The starting design was a helical minibinder of 67 residues, set against a plasmid stabilization protein from Methylococcaceae.

Target sequence: MRQIDFTKSAEKSLRKLAESDQRIAKQIKIKLLALLQEPQPQESLNMVGNPEYLRVRVGKYRIIYRFDDAMLYIVLIAKREIVYEEFARLMAR

Starting design: MTRLERIYRRLLRVIALFGGRARRRARSAITLLYLLMASEYKNGSPRERRKLERELRAILRLFAAAA

Backbone model:
């Protein structure tokens, strides 16, 4: 089983969700724990142009992440409507 | 102190053995996951509580093997 880490952005998003929408926060937690067991589930997709990054959906939210043999790195947690723009901004830095 | 909190405190002790930046990152990530788990645990059935305990113990074993 891999260790898990969050970017500051992903941590902030999840903390905010835990306060504002506990049901989606629980669903995201369940998905994160599943990704620790299997980081490439059949529903995952590679990010176009950045294939080391993957995304999965949880309701209207997307989790953008990457992994190696030791770590699962949670990069962004955001609504579908904004997540790809946020990812593009992050990668431009 | 709940069984979940005891596991969390053991996990923090294991994380304290890590080097500086790895320790800070691991502690931050684990505290976030624990916060979510503790919220569910408070209102959970015995079955749900046991599941959360098993999940956190699995994480503890992973970190202990890495220490």
């Amino acid at each position: 089983m891999r260790q898990i880490d969050f970017t500051k952005s992903a941590e902030k998003s999840l903390r905010k969700l835990a306060e504002s929408d506990q049901r989606i926060a629980k669903q995201i937690k369940i998905k994160l724990l599943a990704l620790l067991q299997e980081p490439q589930p059949q529903e995952s997709l590679n990010m176009v142009g950045n294939p080391e990054y993957l995304r999965v959906r949880v309701g209207k939210y997307r989790i953008i992440y990457r992994f190696d043999d030791a770590m699962l790195y949670i990069v962004l947690i955001a609504k579908r409507e904004i997540v790809y723009e946020e990812f593009a901004r992050l990668m431009a830095r | 102190m709940t069984r979940l909190e005891r596991i969390y405190r053991r996990l923090l002790r294991v994380i304290a053995l890590f080097g500086g930046r790895a320790r800070r990152r691991a502690r931050s990530a684990i505290t976030l996951l624990y916060l979510l788990m503790a919220s569910e645990y408070k209102n959970g059935s015995p079955r749900e509580r046991r599941k959360l305990e098993r999940e956190l113990r699995a994480i503890l074993r992973l970190f202990a093997a890495a220490a």

Every structure and outcome here reflects a computed view of the interface, and none was measured in a laboratory.

The binder's second helix made most of the contacts. At one end, its Arg25 formed a salt bridge with target Asp5, its Ser28 hydrogen-bonded to target Glu11, and its Ala29 lay against the target strand at Ile4 and Phe6. In the middle, binder Leu32 sat among target Phe6, Glu11, Leu14 and Arg15, binder Leu36 met target Leu14 and Lys29, and binder Met37 touched target Leu33. At the far end, binder Ser39 hydrogen-bonded to target Gln22, and binder Glu40 lay against target Lys26 and Lys29, pairing with the latter's charge. From the third helix, Glu55 reached target Lys29 and Leu33, while Leu62 and Phe63 rested on target Met1 and Gln3, respectively. Each variant was compared with the best design so far, called the reference.

Checked in silico, binder Leu32 to Glu looked like a large downgrade. The leucine had nestled against target Phe6 and Leu14, flanked by Glu11 and Arg15, whereas the variant could not be placed with confidence. Burying a carboxylate in that partly hydrophobic patch was probably too costly.

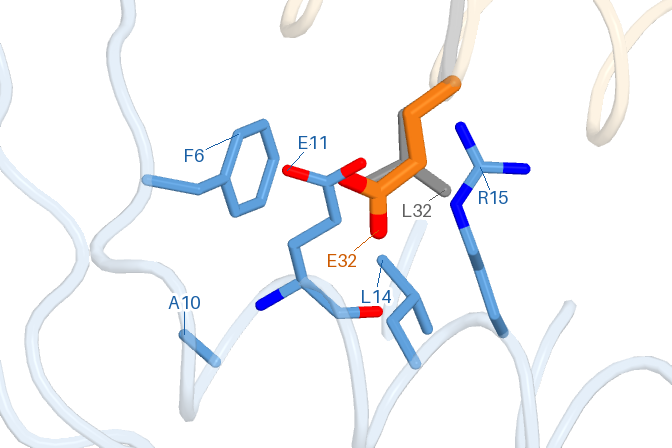
Binder Leu32 to Glu, laid onto the reference pose, with the old side chain gray, the new one orange, and target Phe6, Ala10, Glu11, Leu14 and Arg15 blue. Here and below, any dashes link polar atoms that lie close in one sampled model; the text follows the consensus of the predictions, so the two can differ.

With Met37 to Asp, the binder was predicted to bind far less tightly. Methionine had offered a flexible, nonpolar partner to target Leu33. No reliable pose emerged with aspartate, which is short, charged and presumably ill suited to a leucine surface.

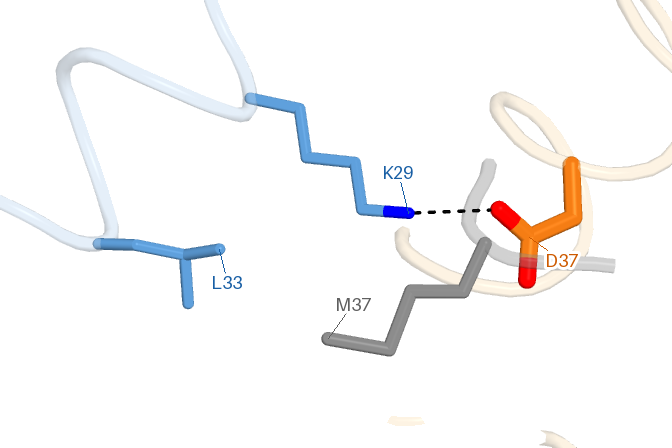
Binder Met37 to Asp, beside target Lys29 and Leu33.

Swapping binder Glu40 to Trp greatly weakened predicted binding. The glutamate had lain along target Lys26 and formed a salt bridge with Lys29. A bulky, neutral indole cannot make that bridge, which may explain why the variant's placement became uncertain.

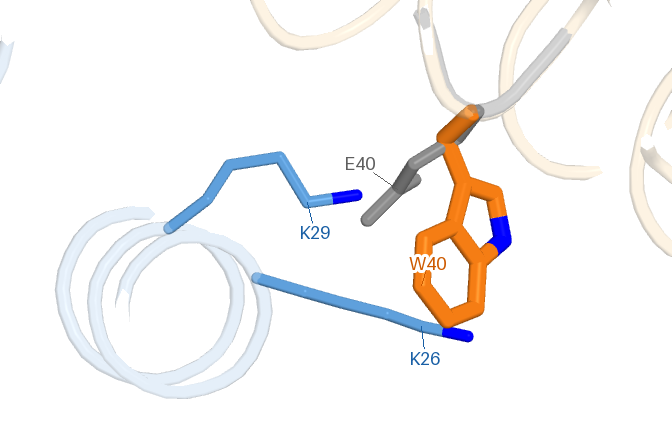
Binder Glu40 to Trp, laid onto the reference pose, with target Lys26 and Lys29.

When it came to binder Glu40 to Asp, modelled binding got much worse. Aspartate kept the charge on a side chain one methylene shorter, yet gave no dependable pose. The exact position of the carboxylate near the target lysines seemed to matter.

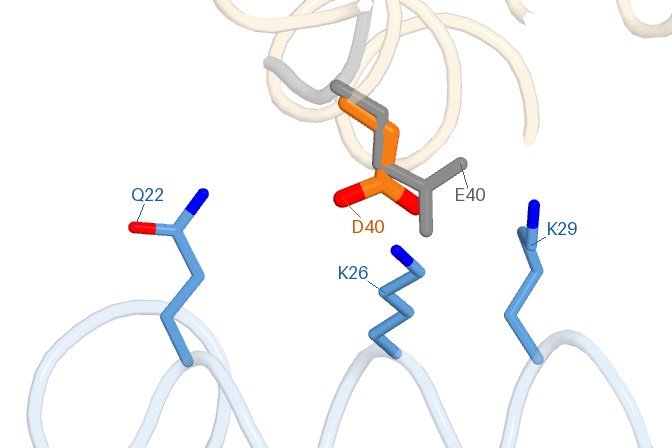
Binder Glu40 to Asp, overlaid on the reference pose, with target Gln22, Lys26 and Lys29.

In silico, binder Arg25 to Leu looked like a downgrade. Arginine had both touched target Asp5 and complemented its charge. The leucine variant had no settled pose, plausibly because a hydrocarbon offers that acid no polar partner.

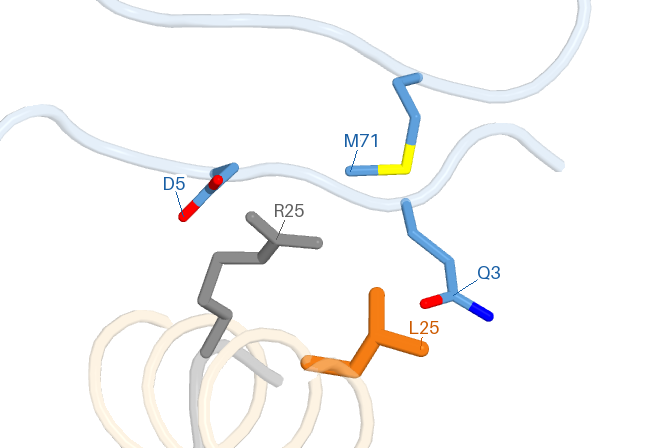
Binder Arg25 to Leu, near target Gln3, Asp5 and Met71.

With Ala29 to Asn, the binder was expected to hold the target less tightly. The alanine methyl had fitted against target Ile4 and Phe6. A larger, polar amide probably suited this close hydrophobic contact poorly, though the variant's geometry was too uncertain to show it.

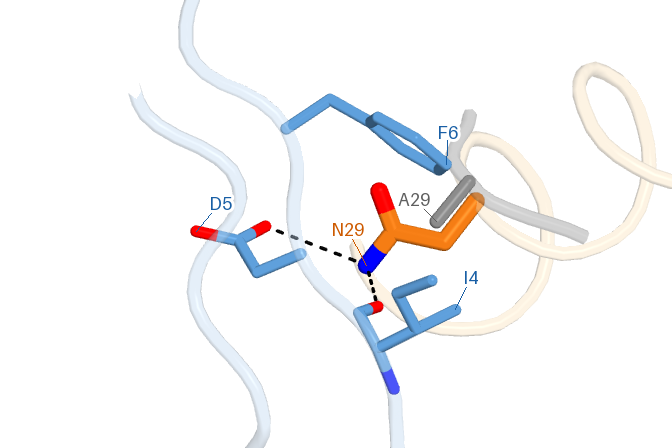
Binder Ala29 to Asn, with target Ile4, Asp5 and Phe6.

Changing binder Glu40 to Gln sharply weakened computed binding. Glutamine has nearly the shape of glutamate but no charge for target Lys29, and the complex was left poorly defined. Together with the aspartate result, this suggested that the position needed both length and charge.

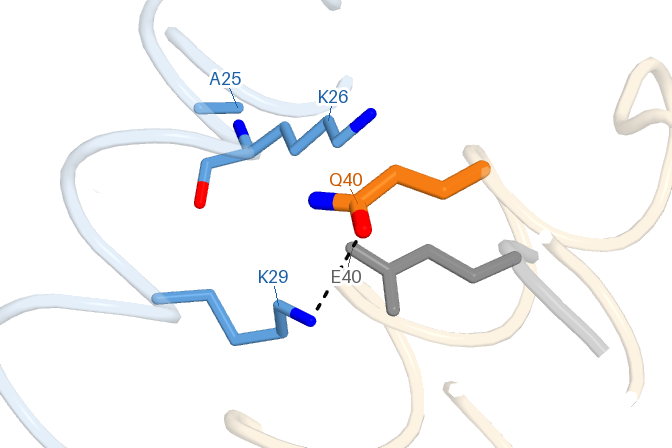
Binder Glu40 to Gln, with target Ala25, Lys26 and Lys29.

As for binder Ser39 to Gln, predicted binding got much better. Serine had hydrogen-bonded to target Gln22. Glutamine lay against both Gln22 and Ala18 of the target and hydrogen-bonded to the Ala18 backbone, so its greater reach apparently added packing while keeping a polar anchor. This variant became the reference.

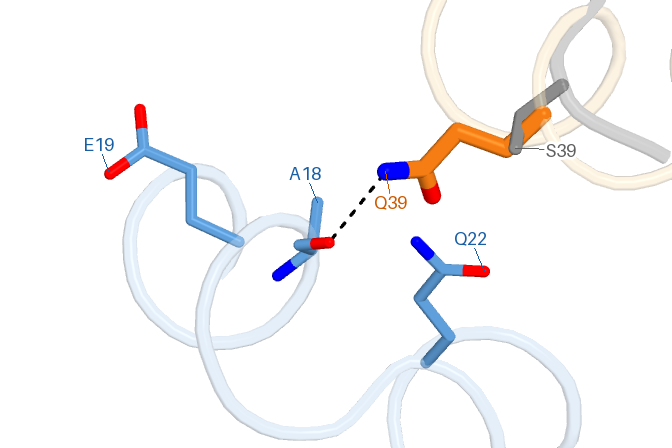
Binder Ser39 to Gln, with target Ala18, Glu19 and Gln22.

Checked computationally on this new background, binder Glu40 to Asp again looked like a severe downgrade. The reference glutamate still touched target Lys26 and bridged to Lys29, while the variant found no convincing pose. Binder Gln39 evidently did not compensate for the shorter acid.

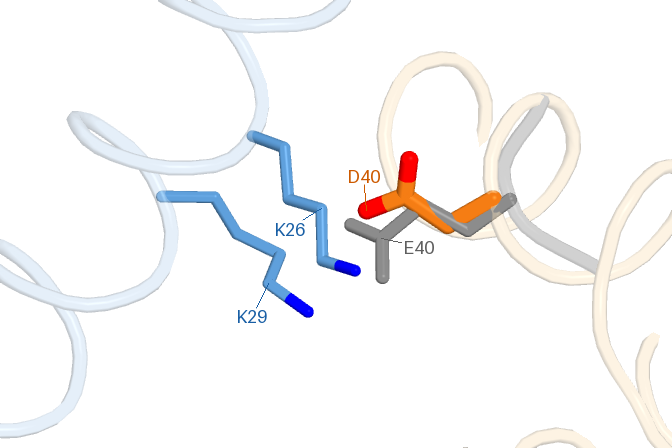
Binder Glu40 to Asp, laid onto the reference pose, beside target Lys26 and Lys29.

With Leu33 to Val and Leu52 to Glu, the binder was predicted to bind much less tightly. Its Leu33 had only grazed target Ile4 and Phe6, and its Leu52 had only grazed target Lys29, so these contacts explained little. The variant could not be positioned reliably. The binder's own helix packing may have suffered, but neither swap could be singled out.

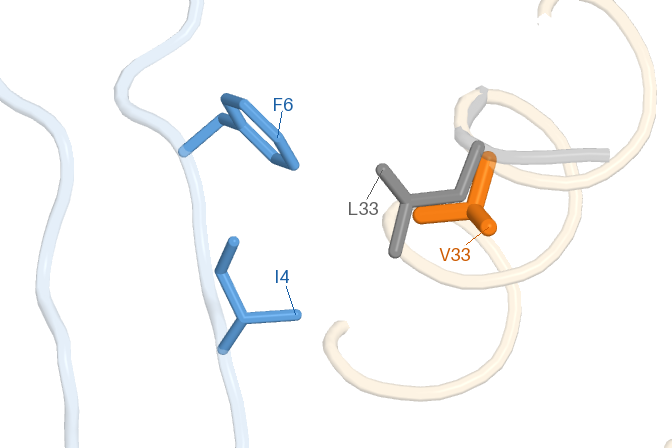
Binder Leu33 to Val, superimposed on the reference pose, with target Ile4 and Phe6.

Swapping binder Glu40 to Leu strongly weakened modelled binding. Leucine could in principle lie along the hydrocarbon stem of target Lys26, but cannot pair with the charge of Lys29. No trustworthy pose resulted, suggesting that nonpolar contact was insufficient here.

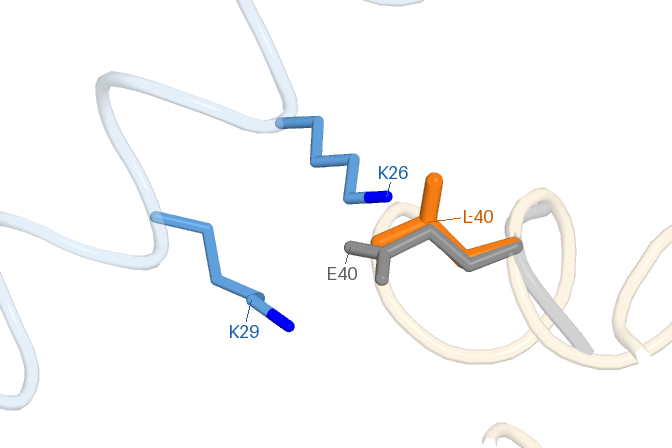
Binder Glu40 to Leu, laid onto the reference pose, with target Lys26 and Lys29.

When it came to binder Leu62 to Thr, predicted binding got far better. Leucine had touched target Met1 and Gln3, whereas threonine kept only Met1. The contacts did not explain the gain, although a smaller, more polar residue might suit the surroundings of the target's amino terminus. Thr62 joined Gln39 in the reference.

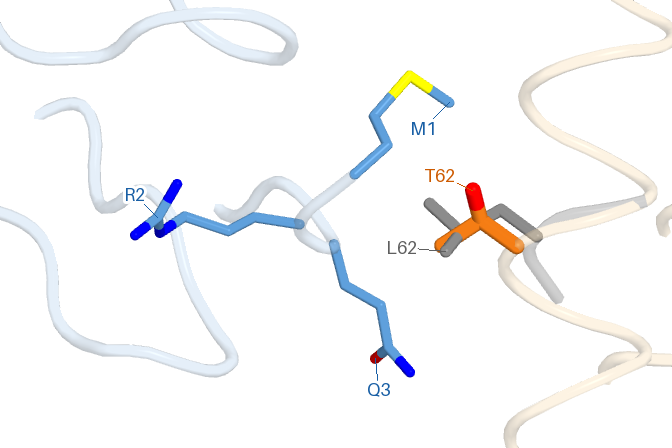
Binder Leu62 to Thr, with target Met1, Arg2 and Gln3.

Checked together in silico, binder Gln39 to Leu and Glu40 to Asp looked like a large downgrade. Leu39 lost the hydrogen bond and packing with target Ala18 and merely brushed Gln22. Asp40 did retain the contact with target Lys26 and the bridge to Lys29. Elsewhere, binder Glu55 lost its own bridge to Lys29 and its contact with target Leu33, while binder Ala58 came to touch target Met1. The shorter acid may have reached its partner at a cost to neighboring contacts, but the effects of the two swaps could not be separated.

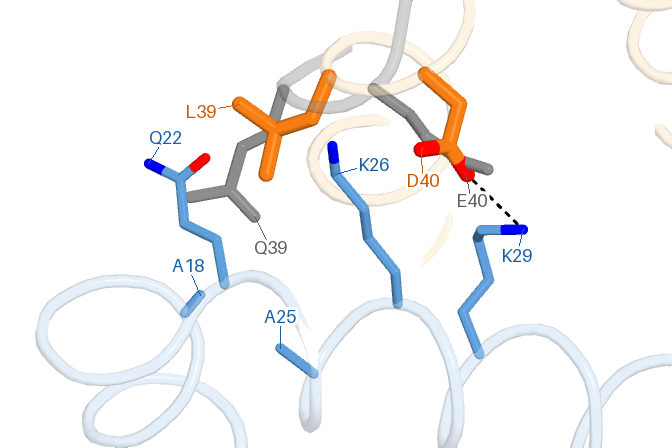
Binder Gln39 to Leu and Glu40 to Asp, with target Ala18, Gln22, Ala25, Lys26 and Lys29.

With Arg25 to Ser and Phe63 to Tyr, the binder was predicted to bind more tightly. Serine replaced the salt bridge to target Asp5 with a hydrogen bond. Tyrosine kept the ring against target Gln3 and added a hydrogen bond to the backbone of Ile4. Both thus gave the target strand a polar partner, and either could have been responsible. Both were carried into the reference.

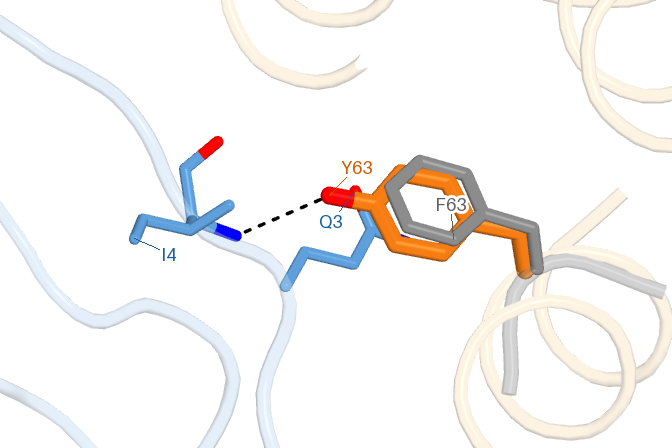
Binder Phe63 to Tyr, with target Gln3 and Ile4.

Combining binder Leu32 to Tyr with Tyr63 to Leu greatly weakened computed binding. The pose became uncertain. A tyrosine at position 32 may have crowded the site around target Phe6 and Leu14, while a leucine at position 63 had no hydroxyl for the backbone of target Ile4. The share of each was unknown.

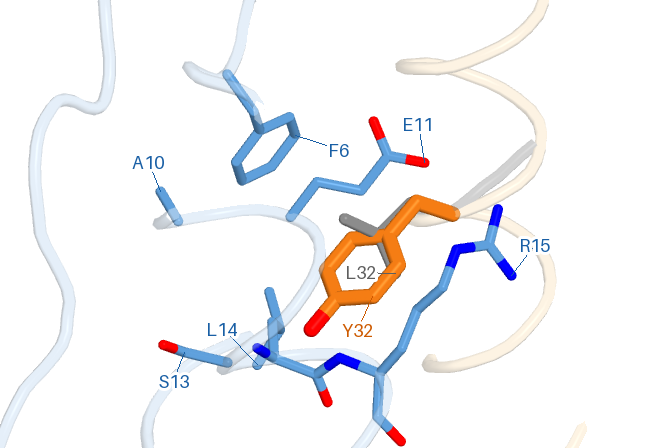
Binder Leu32 to Tyr, overlaid on the reference pose, with target Phe6, Ala10, Glu11, Ser13, Leu14 and Arg15.

As for binder Ser28 to Asn, predicted binding stayed about where it was. The serine's hydrogen bond to target Glu11 gave way to a glancing contact, which suggested that the bond contributed little, perhaps because water could replace it. The reference kept Ser28.

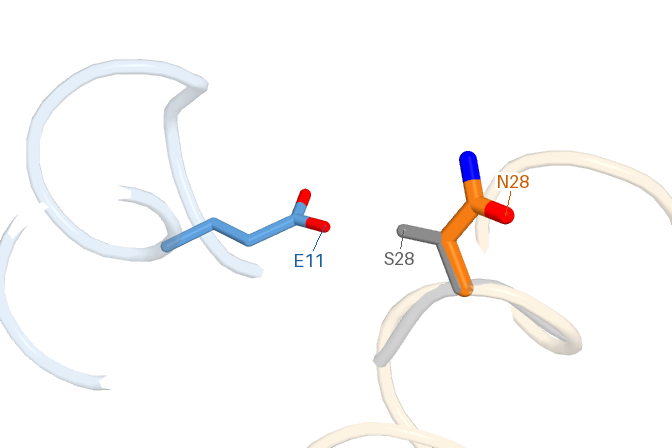
Binder Ser28 to Asn, beside target Glu11.

In silico, binder Glu40 to Arg with Glu48 to Leu looked like a major downgrade. Glu48 had made no lasting contact with the target, whereas the swap at position 40 reversed the charge facing target Lys26 and Lys29. Repulsion was a plausible reason why no clear pose emerged, though the paired swaps did not isolate it.

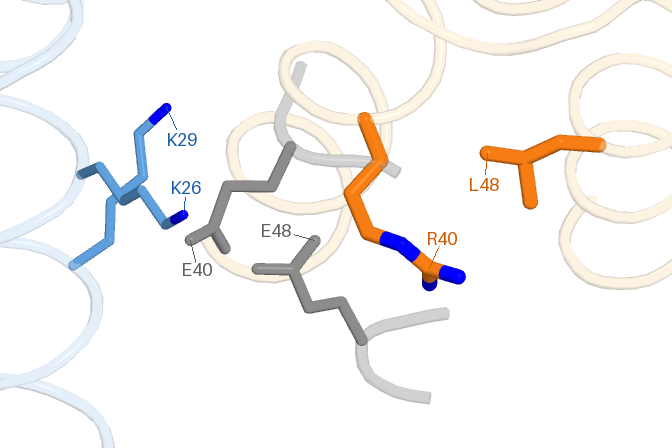
Binder Glu40 to Arg and Glu48 to Leu, with target Lys26 and Lys29.

With Ser25 to Arg and Thr62 to Val, the binder was expected to bind about as tightly as before. Arginine restored the salt bridge to target Asp5, and valine touched target Arg2 as well as Met1. Unless opposing effects cancelled, position 25 accepted either polar partner, and small size mattered more than a hydroxyl at position 62. The reference was unchanged.

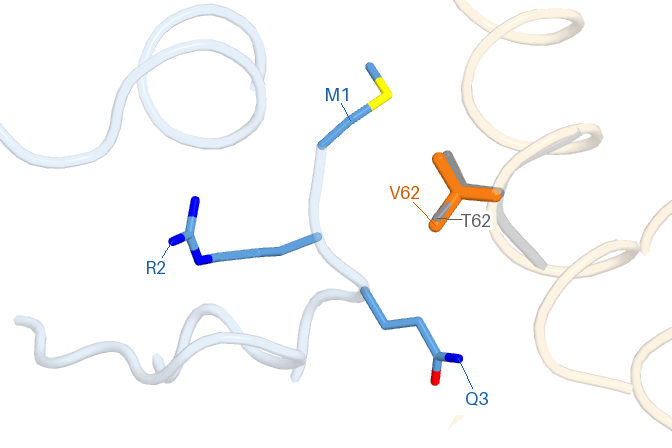
Binder Thr62 to Val, with target Met1, Arg2 and Gln3.

Swapping binder Leu32 to Glu in this reference severely weakened predicted binding. The binder took a different pose, in which Glu32 formed a salt bridge with target Lys29 in place of the leucine's contacts with target Phe6, Glu11, Leu14 and Arg15. The new bridge apparently could not make up for the lost hydrophobic seat.

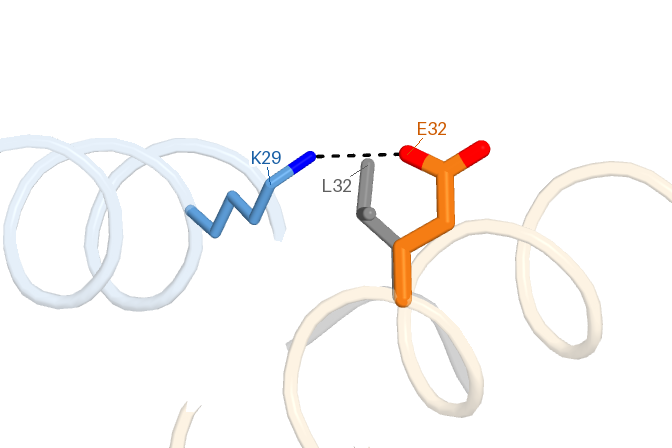
Binder Leu32 to Glu, with the reference binder laid onto the variant's pose, beside target Lys29.

The best design overall carried Arg25 to Ser, Ser39 to Gln, Leu62 to Thr and Phe63 to Tyr. Its predicted binding was far better than that of the start, and its interface was modelled with confidence. Binder Phe18 and Ile59 also lay against target Gln3 and Met1, respectively.

Final design: MTRLERIYRRLLRVIALFGGRARRSARSAITLLYLLMAQEYKNGSPRERRKLERELRAILRTYAAAA

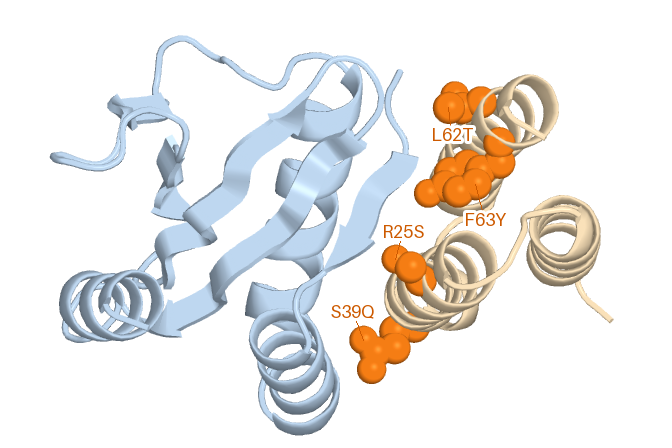
The whole final complex, with the target pale blue, the binder pale orange and the side chains that differ from the start as orange spheres.

Against this target, the predictions favored a helix with a nonpolar center and well-placed polar ends. The center called for a small Ala29 against target Ile4 and Phe6, Leu32 against target Phe6 and Leu14, and a nonpolar side chain such as methionine at position 37. Binder Leu36 shared this surface but was never varied. At one end, the preferred binder residues were Gln39, long enough to reach the backbone of target Ala18, and Glu40, with the length and charge to suit target Lys26 and Lys29. At the other, the best combination had a polar partner for target Asp5 at position 25 and, on the third helix, a small branched residue at 62 and a tyrosine at 63 reaching the backbone of target Ile4. Position 28 tolerated asparagine as well as serine. The predictions disfavored acids at binder positions 32 and 37, a larger polar residue at 29, leucine at 25, and every replacement tried for Glu40, even ones as conservative as aspartate and glutamine.